# A nanobody against a NIPSNAP domain

The target was a NIPSNAP domain-containing protein from Actinomycetes.

Target sequence: MYQLRFYTLRTAEALQDYATVHWPRHIPSLRAFGVTTHGIWTDHDADTHRLVALIAYPDGADPGEVTAAYMASPEFAADMRGFDIGNIVDVEEVLLDPAALSPLS

Starting nanobody, numbered sequentially along the chain: QVQLQESGGGLVQAGGSLRLSCAASGTISEYAIMGWYRQAPGKEREFVATILDAGNTNYADSVKGRFTISRDNAKNTVYLQMNSLKPEDTAVYYCAVIRLFGSGGTYWGQGTQVTVSS

Here is the predicted structure of the unmutated complex.
Amino acid sequence: MYQLRFYTLRTAEALQDYATVHWPRHIPSLRAFGVTTHGIWTDHDADTHRLVALIAYPDGADPGEVTAAYMASPEFAADMRGFDIGNIVDVEEVLLDPAALSPLS
Amino acid sequence: QVQLQESGGGLVQAGGSLRLSCAASGTISEYAIMGWYRQAPGKEREFVATILDAGNTNYADSVKGRFTISRDNAKNTVYLQMNSLKPEDTAVYYCAVIRLFGSGGTYWGQGTQVTVSS
Repeated sequence: MYQLRFYTLRTAEALQDYATVHWPRHIPSLRAFGVTTHGIWTDHDADTHRLVALIAYPDGADPGEVTAAYMASPEFAADMRGFDIGNIVDVEEVLLDPAALSPLS
Repeated sequence: QVQLQESGGGLVQAGGSLRLSCAASGTISEYAIMGWYRQAPGKEREFVATILDAGNTNYADSVKGRFTISRDNAKNTVYLQMNSLKPEDTAVYYCAVIRLFGSGGTYWGQGTQVTVSS
């Protein structure tokens, strides 16, 4: 099961910091919890201050349970260290099932 | 799904105090980030304060030293103690629950009006 995640940051500086420092820390930590990161992008429209991530949960996993375990972990606290969380002003997500013949299945 | 209900807003004189409460219902992880945002008329919604499950807090520069966020995880409730209020603090205050991961994203309350008269 895949999930697109959208993070809106208050400023371009916060977006750059989140995209280049903190999200790269999430990648190996998430993998340790069985979550694969397929990509991290910033919105081409610089005024949106938006990061997009595509992740995949293990087969049969409950996304809520897996991510609750990660966010309770010391790994999550370390991954967020130094980031002013007040710069995250919105988070949206979409759970996805691969379409037939999708290159990513 | 999460439902959020703010309370405690009202009219107060400059220099006064108010305490906002936000009760959360529904399925909320104890690891969700809870916070307060505000929106003055004609302005964009702005960050005020957030609190992590582990107790870490962040404040906007404009409210540091005057506002205190706290959390009662047993009641799924977050509080904002607002002291030394200024007319510039006049806004609709929104409670929010932000999930950096998982399902549900950001949930917003309906808002509570705070009006600070000079």

Nothing here was measured: every structure and every effect on binding was predicted by a model.

## CDR3 and the target's helices and strands

We begin with Phe101→Leu, in the binder's CDR3. The phenylalanine sat among the target's Trp23, His26, Leu30, Thr67, Tyr70, Met71 and Phe76, a largely hydrophobic pocket lined by helices. If tested, this variant should come out level with the reference, our best design so far, which at this point was the starting nanobody. Leucine kept target Thr67, Tyr70 and Met71, gained Arg5 and lost the rest. A smaller hydrophobic side chain apparently sufficed, but it offered no advantage, and phenylalanine stayed.

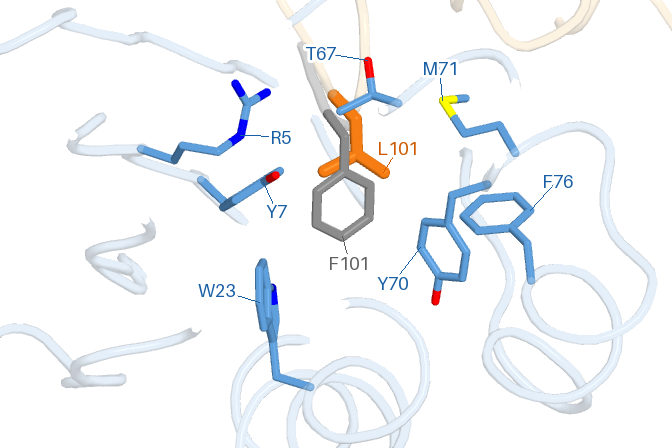
Phe101→Leu near target Trp23, Thr67, Tyr70 and Met71, with the old side chain in gray, the new one in orange and target residues in blue. In every panel, a dashed line is a polar contact in that particular model; some don't hold up in repeat predictions, and the text doesn't count them.

Further along CDR3 came Ser103→Asn + Gly105→Ile. The serine had only grazed target Gln3 and Glu93, and the glycine had brushed Val91 and Glu93. In the predictions, the pair appeared to compromise binding. The model could not place the variant with confidence. Both replacements added bulk beside the target's strands, which may have crowded the loop, but their effects could not be separated.

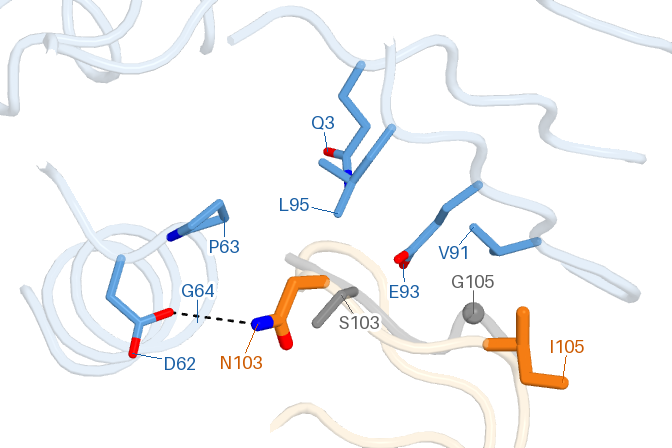
Ser103→Asn + Gly105→Ile, with target Gln3, Val91 and Glu93.

Next was Thr106→Glu. The binder's threonine held the backbone of target Val91 with two hydrogen bonds, one from its own backbone and one from its side chain. This variant was judged likely to bind far less avidly than the reference, and no reliable complex emerged. Threonine favors an extended backbone and keeps a hydroxyl close to it. Glutamate cannot supply that hydroxyl, and it probably also brought a negative charge near target Asp90.

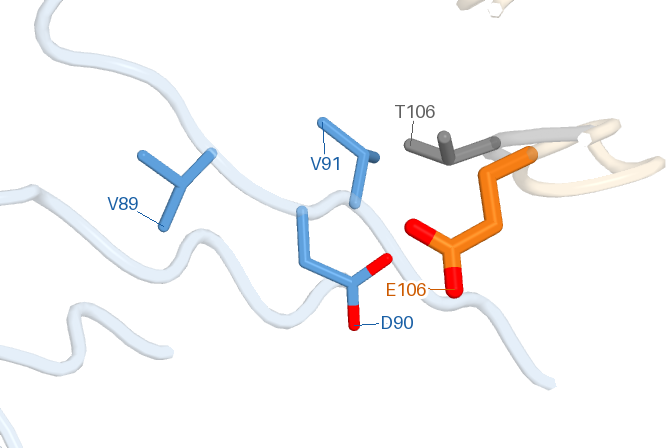
Thr106→Glu, overlaid on the reference pose, beside target Val89, Asp90 and Val91.

Gly105→Asp changed only the binder's glycine that lay lightly against target Val91 and Glu93. The predicted effect on the target: probable impairment. The binding geometry became uncertain. Repulsion from Glu93 was one possibility, but since the isoleucine-containing variant had also fallen behind, this spot may simply have needed glycine's small size or flexibility.

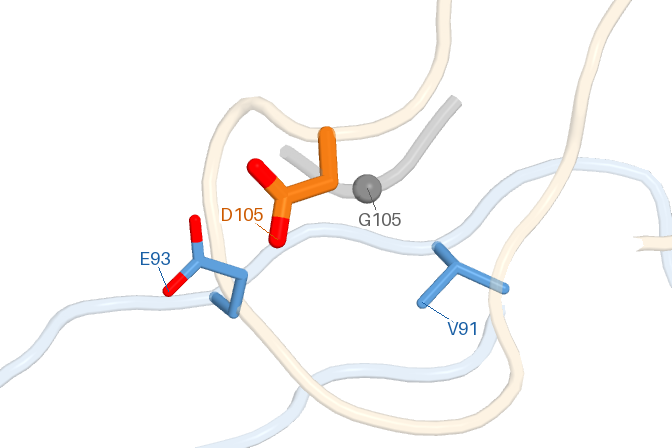
Gly105→Asp, overlaid on the reference pose, next to target Val91 and Glu93.

Then came Gly102→Leu, where the binder's backbone made hydrogen bonds to target Gln3, Arg5 and Thr67. With this replacement engineered in, the target was expected to find the nanobody a far looser partner. There was no trustworthy pose to inspect. Glycine lets a backbone turn sharply and approach a surface closely, and a side chain here probably interfered with one or both.

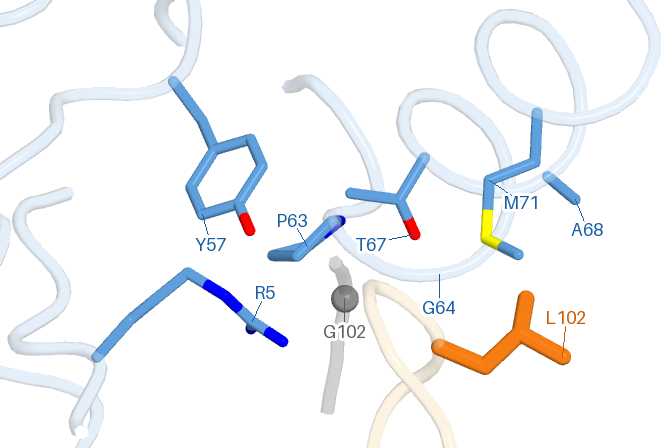
Gly102→Leu among target Arg5, Pro63, Gly64 and Thr67.

## CDR1 and the pocket beside it

In CDR1, Tyr31→Phe removed the hydroxyl from a ring that rested on target Ala68, Met71 and Ala72. The model suggested that affinity stayed about where it was. The new ring made no lasting contact, while the binder's Ile33 picked up target Phe76 and its Leu52 picked up Ala77. Those gains may have offset the loss, or the original contact may have mattered little. The reference kept its tyrosine.

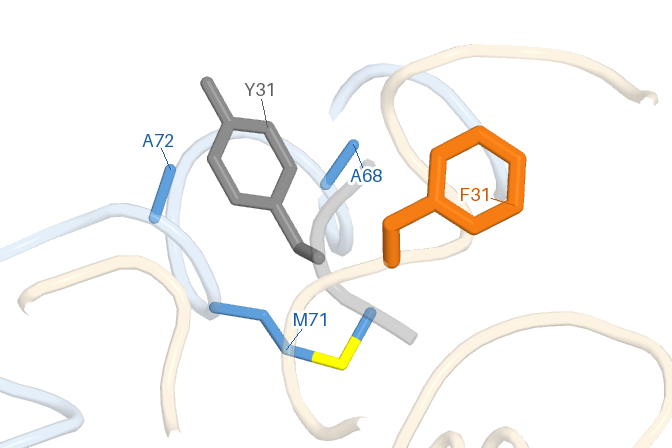
Tyr31→Phe, with target Ala68, Met71 and Ala72.

Phe101→Gln returned to the binder's ring in the pocket around target Trp23, Leu30 and Tyr70. In a test, this variant would be expected to come out behind the reference. Its position on the target was poorly defined. Compare it with leucine, which had been tolerated: both are smaller than phenylalanine, so the likelier problem was burying a polar amide among hydrophobic side chains.

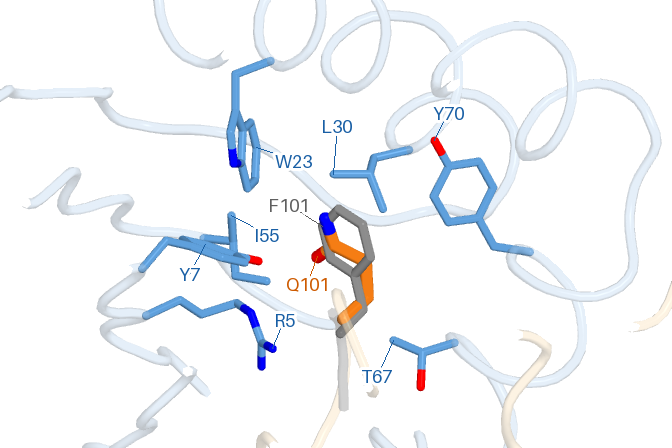
Phe101→Gln, with target Trp23, Leu30, Thr67 and Tyr70.

Tyr31→Met put a flexible chain in place of the binder's ring on target Ala68, Met71 and Ala72. By the calculations, it appeared to be neutral, and it was not kept. Methionine found no stable partner on the target. Two replacements had now given up this contact at no clear cost, suggesting that position 31 contributed little.

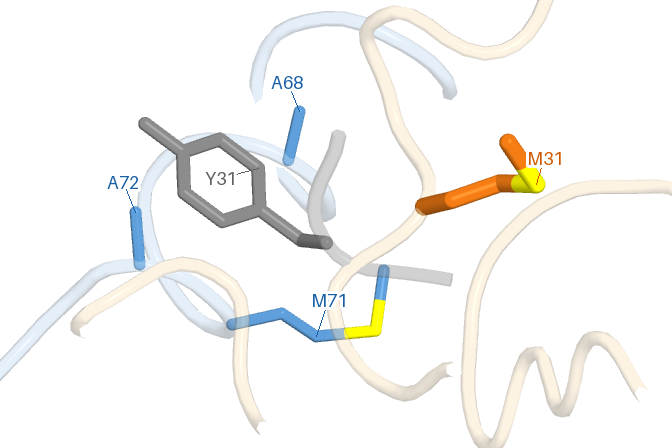
Tyr31→Met beside target Ala68, Met71 and Ala72.

## CDR2 and CDR1

We move to CDR2 with Thr50→Pro. The threonine had made only glancing contact with target Ile85 and Gly86. This variant was predicted to bind more avidly than the reference. Proline settled against both residues, and the binder's Asn58 gained a contact with target Asp84. A compact, nonpolar ring plausibly suited this patch better than a hydroxyl did, and it may also have stiffened the start of CDR2. The Pro50 design became the reference.

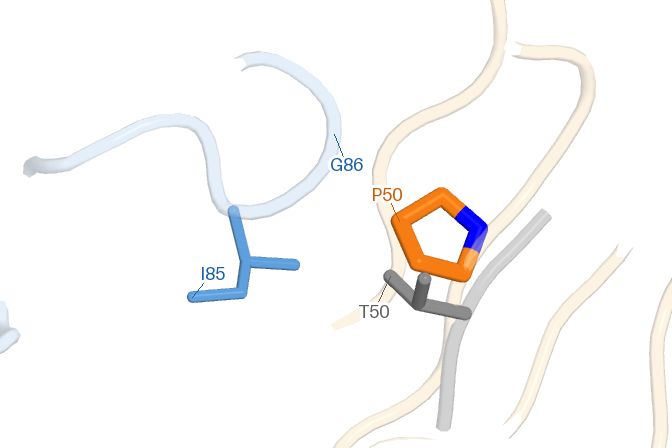
Thr50→Pro next to target Ile85 and Gly86.

Ala32→Ser altered a CDR1 residue with no consistent contact to the target. The computed verdict: a probable wash. Serine did not engage the target either, so the small added hydroxyl presumably had little to gain or disturb. The reference was unchanged.

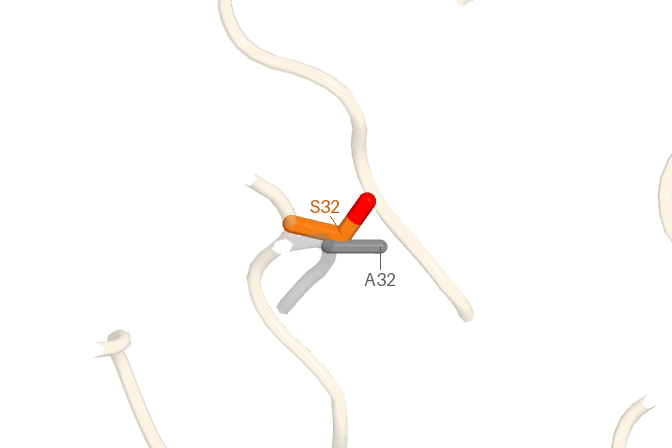
Ala32→Ser, with no target residue near enough to be drawn.

## CDR3 and its neighbors

Tyr31→Met + Gly102→Ser combined changes in two of the binder's loops. In the current reference, the tyrosine touched target Met71 and Ala72, and the glycine's backbone bonded to Gln3 and Arg5. Built into the binder, the pair was predicted to give the target a much looser partner, and the model found no convincing arrangement. Met31 alone had been neutral in the starting design, so suspicion fell on Ser102. Even a small side chain may have been too much there.

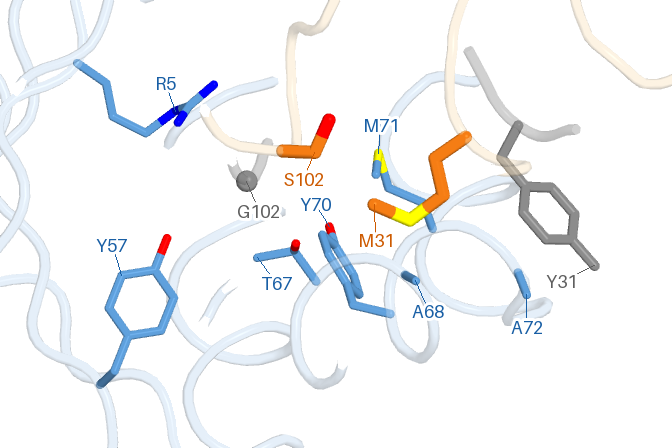
Tyr31→Met + Gly102→Ser, overlaid on the reference pose, with target Arg5, Thr67, Met71 and Ala72.

In Ile98→Pro + Phe101→Met, the binder's isoleucine had lain against target Ile88 and Val91, while the phenylalanine filled the helical pocket. The model suggested that this left affinity far lower than before. No dependable structure of the complex resulted. Proline removes a backbone hydrogen-bond donor and could have distorted the base of CDR3, while methionine may have fitted the pocket less well. Neither was tried alone.

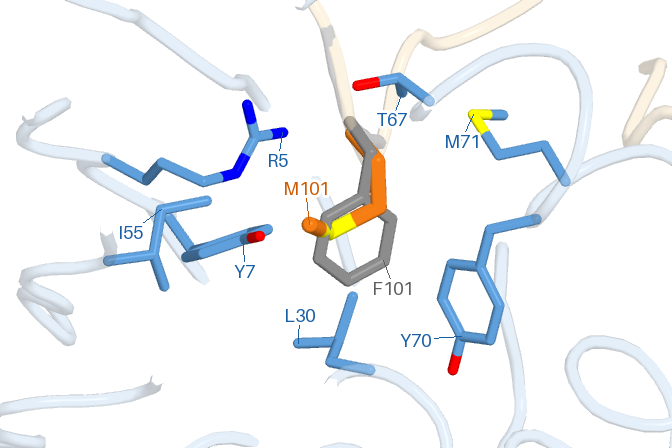
The Phe101→Met replacement, with target Leu30, Thr67, Tyr70 and Met71.

Ile98→Tyr + Gly102→Ile enlarged both the binder's residue on target Ile88 and Val91 and the glycine bonded to Gln3 and Arg5. If tested, it should finish far behind the reference. The docking was again uncertain. Every variant lacking Gly102 had fared badly in the predictions, so losing the glycine could have been enough, and we learned little about tyrosine at 98.

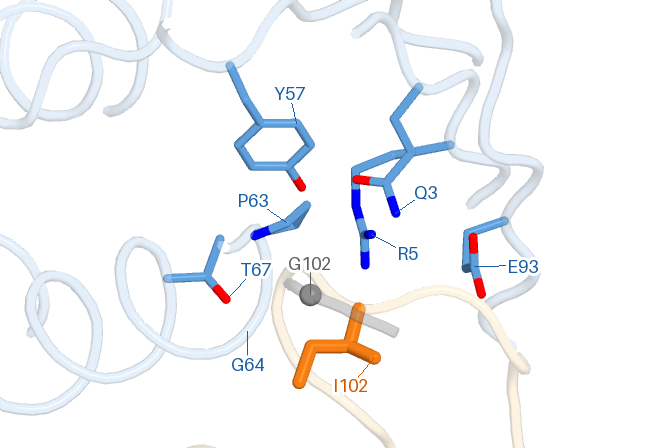
The Gly102→Ile replacement, overlaid on the reference pose, with target Gln3, Arg5 and Thr67.

## CDR2 and the base of CDR3

Asn56→Asp added a charge to a CDR2 residue that just reached target Ile85. In the model, it appeared neutral for binding. Aspartate made no persistent contact, and the binder's framework residue Tyr37 came away from target Val89. Neither contact seemed to carry much weight, and the replacement was set aside.

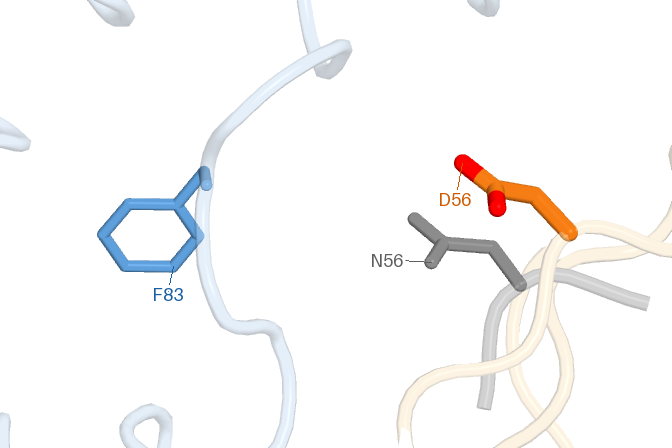
Asn56→Asp near target Phe83.

Arg99→Gly removed a long CDR3 side chain that only skimmed target Arg5 and Val91. The variant was deemed likely to bind much less avidly than the reference. Glycine still brushed Val91, and the binder's Leu100 and Phe101 gained contacts with target Ile85 and Arg5, respectively. However, its Gly102 lost the hydrogen bonds to target Gln3 and Arg5, and its Tyr37 left Val89. With these neighbors, the arginine may have helped shape the loop, despite touching so little of the target.

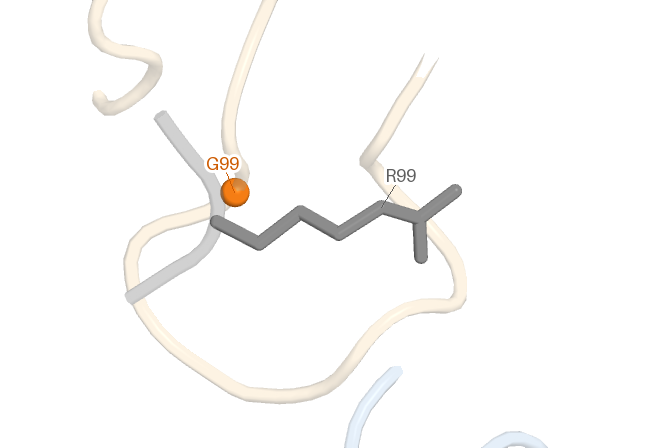
Arg99→Gly, with no target residue within drawing range.

Arg99→Glu + Phe101→His changed that same lightly touching arginine together with the binder's ring in the pocket by target Trp23 and Phe76. The modelled effect on the target: probable severe impairment. The complex could not be positioned reliably. Histidine is more polar than phenylalanine, and the charge reversal may have upset the loop, so either could have been responsible.

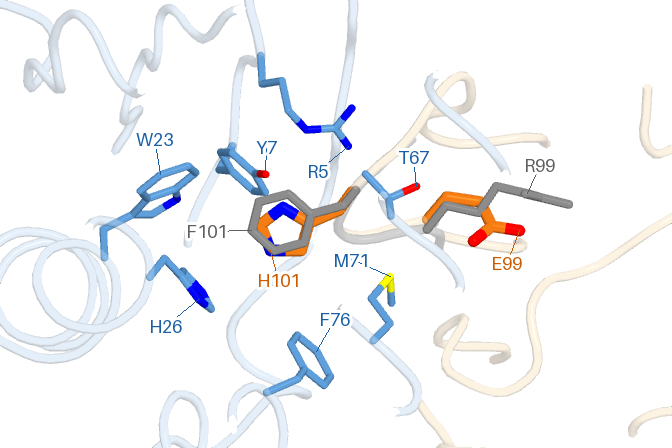
Arg99→Glu + Phe101→His, with target Arg5, Trp23, His26 and Phe76.

Asn58→Asp, in CDR2, replaced an amide that leaned on target Asp84. With this change engineered in, the target was expected to find the binder a tighter partner. Yet the new aspartate sat close to the like charge of Asp84, and the binder's Tyr37 lost its contact with target Val89. These contacts did not explain the gain. Asp58 joined Pro50 in the new reference.

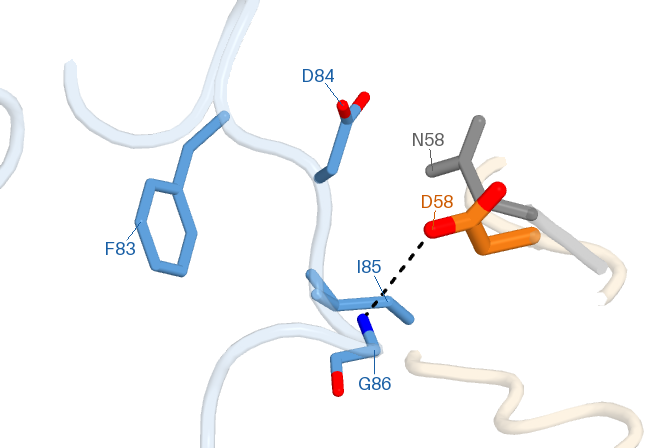
Asn58→Asp, with target Phe83, Asp84, Ile85 and Gly86.

Arg99→Gly was then applied to this reference, where the binder's arginine still made only faint contact with target Arg5 and Val91. The model suggested that it left affinity far lower than before. This time no pose was convincing. Asp58 evidently did not compensate for whatever support the loop had lost, and the reference stood.

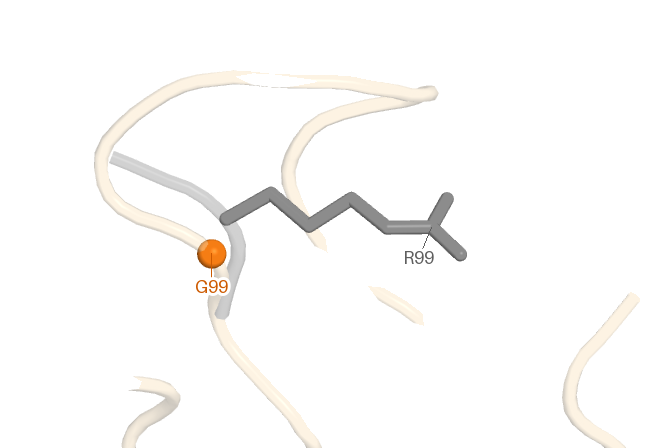
Arg99→Gly in the Asp58 design, with no target residue close enough to show.

Ile98→Met + Arg99→Gly changed two adjacent binder residues, the isoleucine on target Ile88 and Val91 and the arginine that grazed Arg5 and Val91. If tested, this variant should come out ahead of the reference. Methionine kept target Ile88 and traded Val91 for Val89, while the backbone of Gly99 formed a hydrogen bond to target Arg5. Unbranched methionine may have let the more flexible loop settle in a way that isoleucine had not allowed. Met98 reversed the predicted cost of Gly99, but it was never tried with Arg99, so its value alone remained unknown. Both replacements were kept.

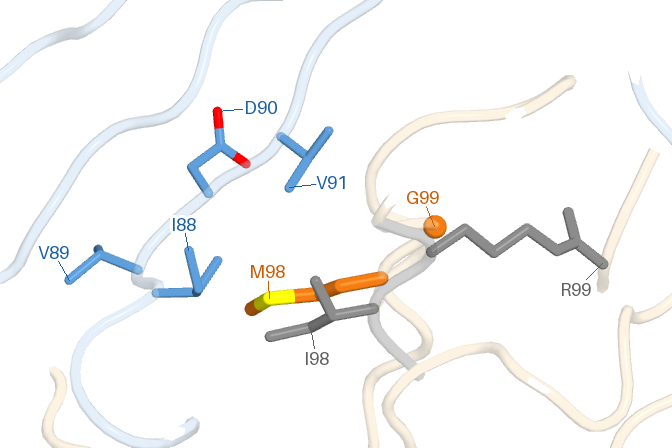
Ile98→Met + Arg99→Gly beside target Ile88, Val89, Asp90 and Val91.

## The whole interface

That variant was the best overall. It carried Thr50→Pro + Asn58→Asp + Ile98→Met + Arg99→Gly, had a confidently modelled interface and was predicted to bind far better than the starting nanobody.

Final sequence: QVQLQESGGGLVQAGGSLRLSCAASGTISEYAIMGWYRQAPGKEREFVAPILDAGNTDYADSVKGRFTISRDNAKNTVYLQMNSLKPEDTAVYYCAVMGLFGSGGTYWGQGTQVTVSS

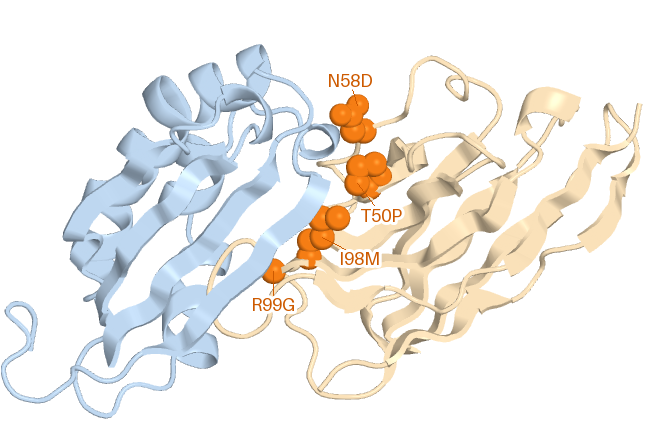
The final complex, with the target in pale blue, the binder in pale orange and the side chains that differ from the start as orange spheres.

So what did this target want? Above all, the predictions favored a CDR3 that combined hydrophobic packing with backbone hydrogen bonds. Binder position 101 needed a nonpolar side chain, phenylalanine or leucine, for the pocket around target Thr67, Tyr70 and Met71. Leu100, which was never varied, touched target Met80 and bonded through its backbone to Arg5 and Tyr7. Glycine was favored at 102, against target Gln3, Arg5 and Thr67, and at 105, next to the bond from the binder's Gly104 to target Glu93. Threonine at 106 secured the strand edge at target Val91.

Around target residues 84 to 89, the predictions favored the binder's compact Pro50 on Ile85, and its Met98 on Ile88 and Val89 in combination with Gly99. They also favored Asp58, which in the final model hydrogen-bonded to the backbone of target Gly86, perhaps offsetting the nearby charge of Asp84. Binder positions 31, 32 and 56 tolerated the replacements tried.

The predictions argued against a polar residue at binder position 101, a side chain at 102, acidic residues at 105 or 106, and glycine at 99 while isoleucine remained at 98. At the base of CDR3, neighboring replacements had to be judged together.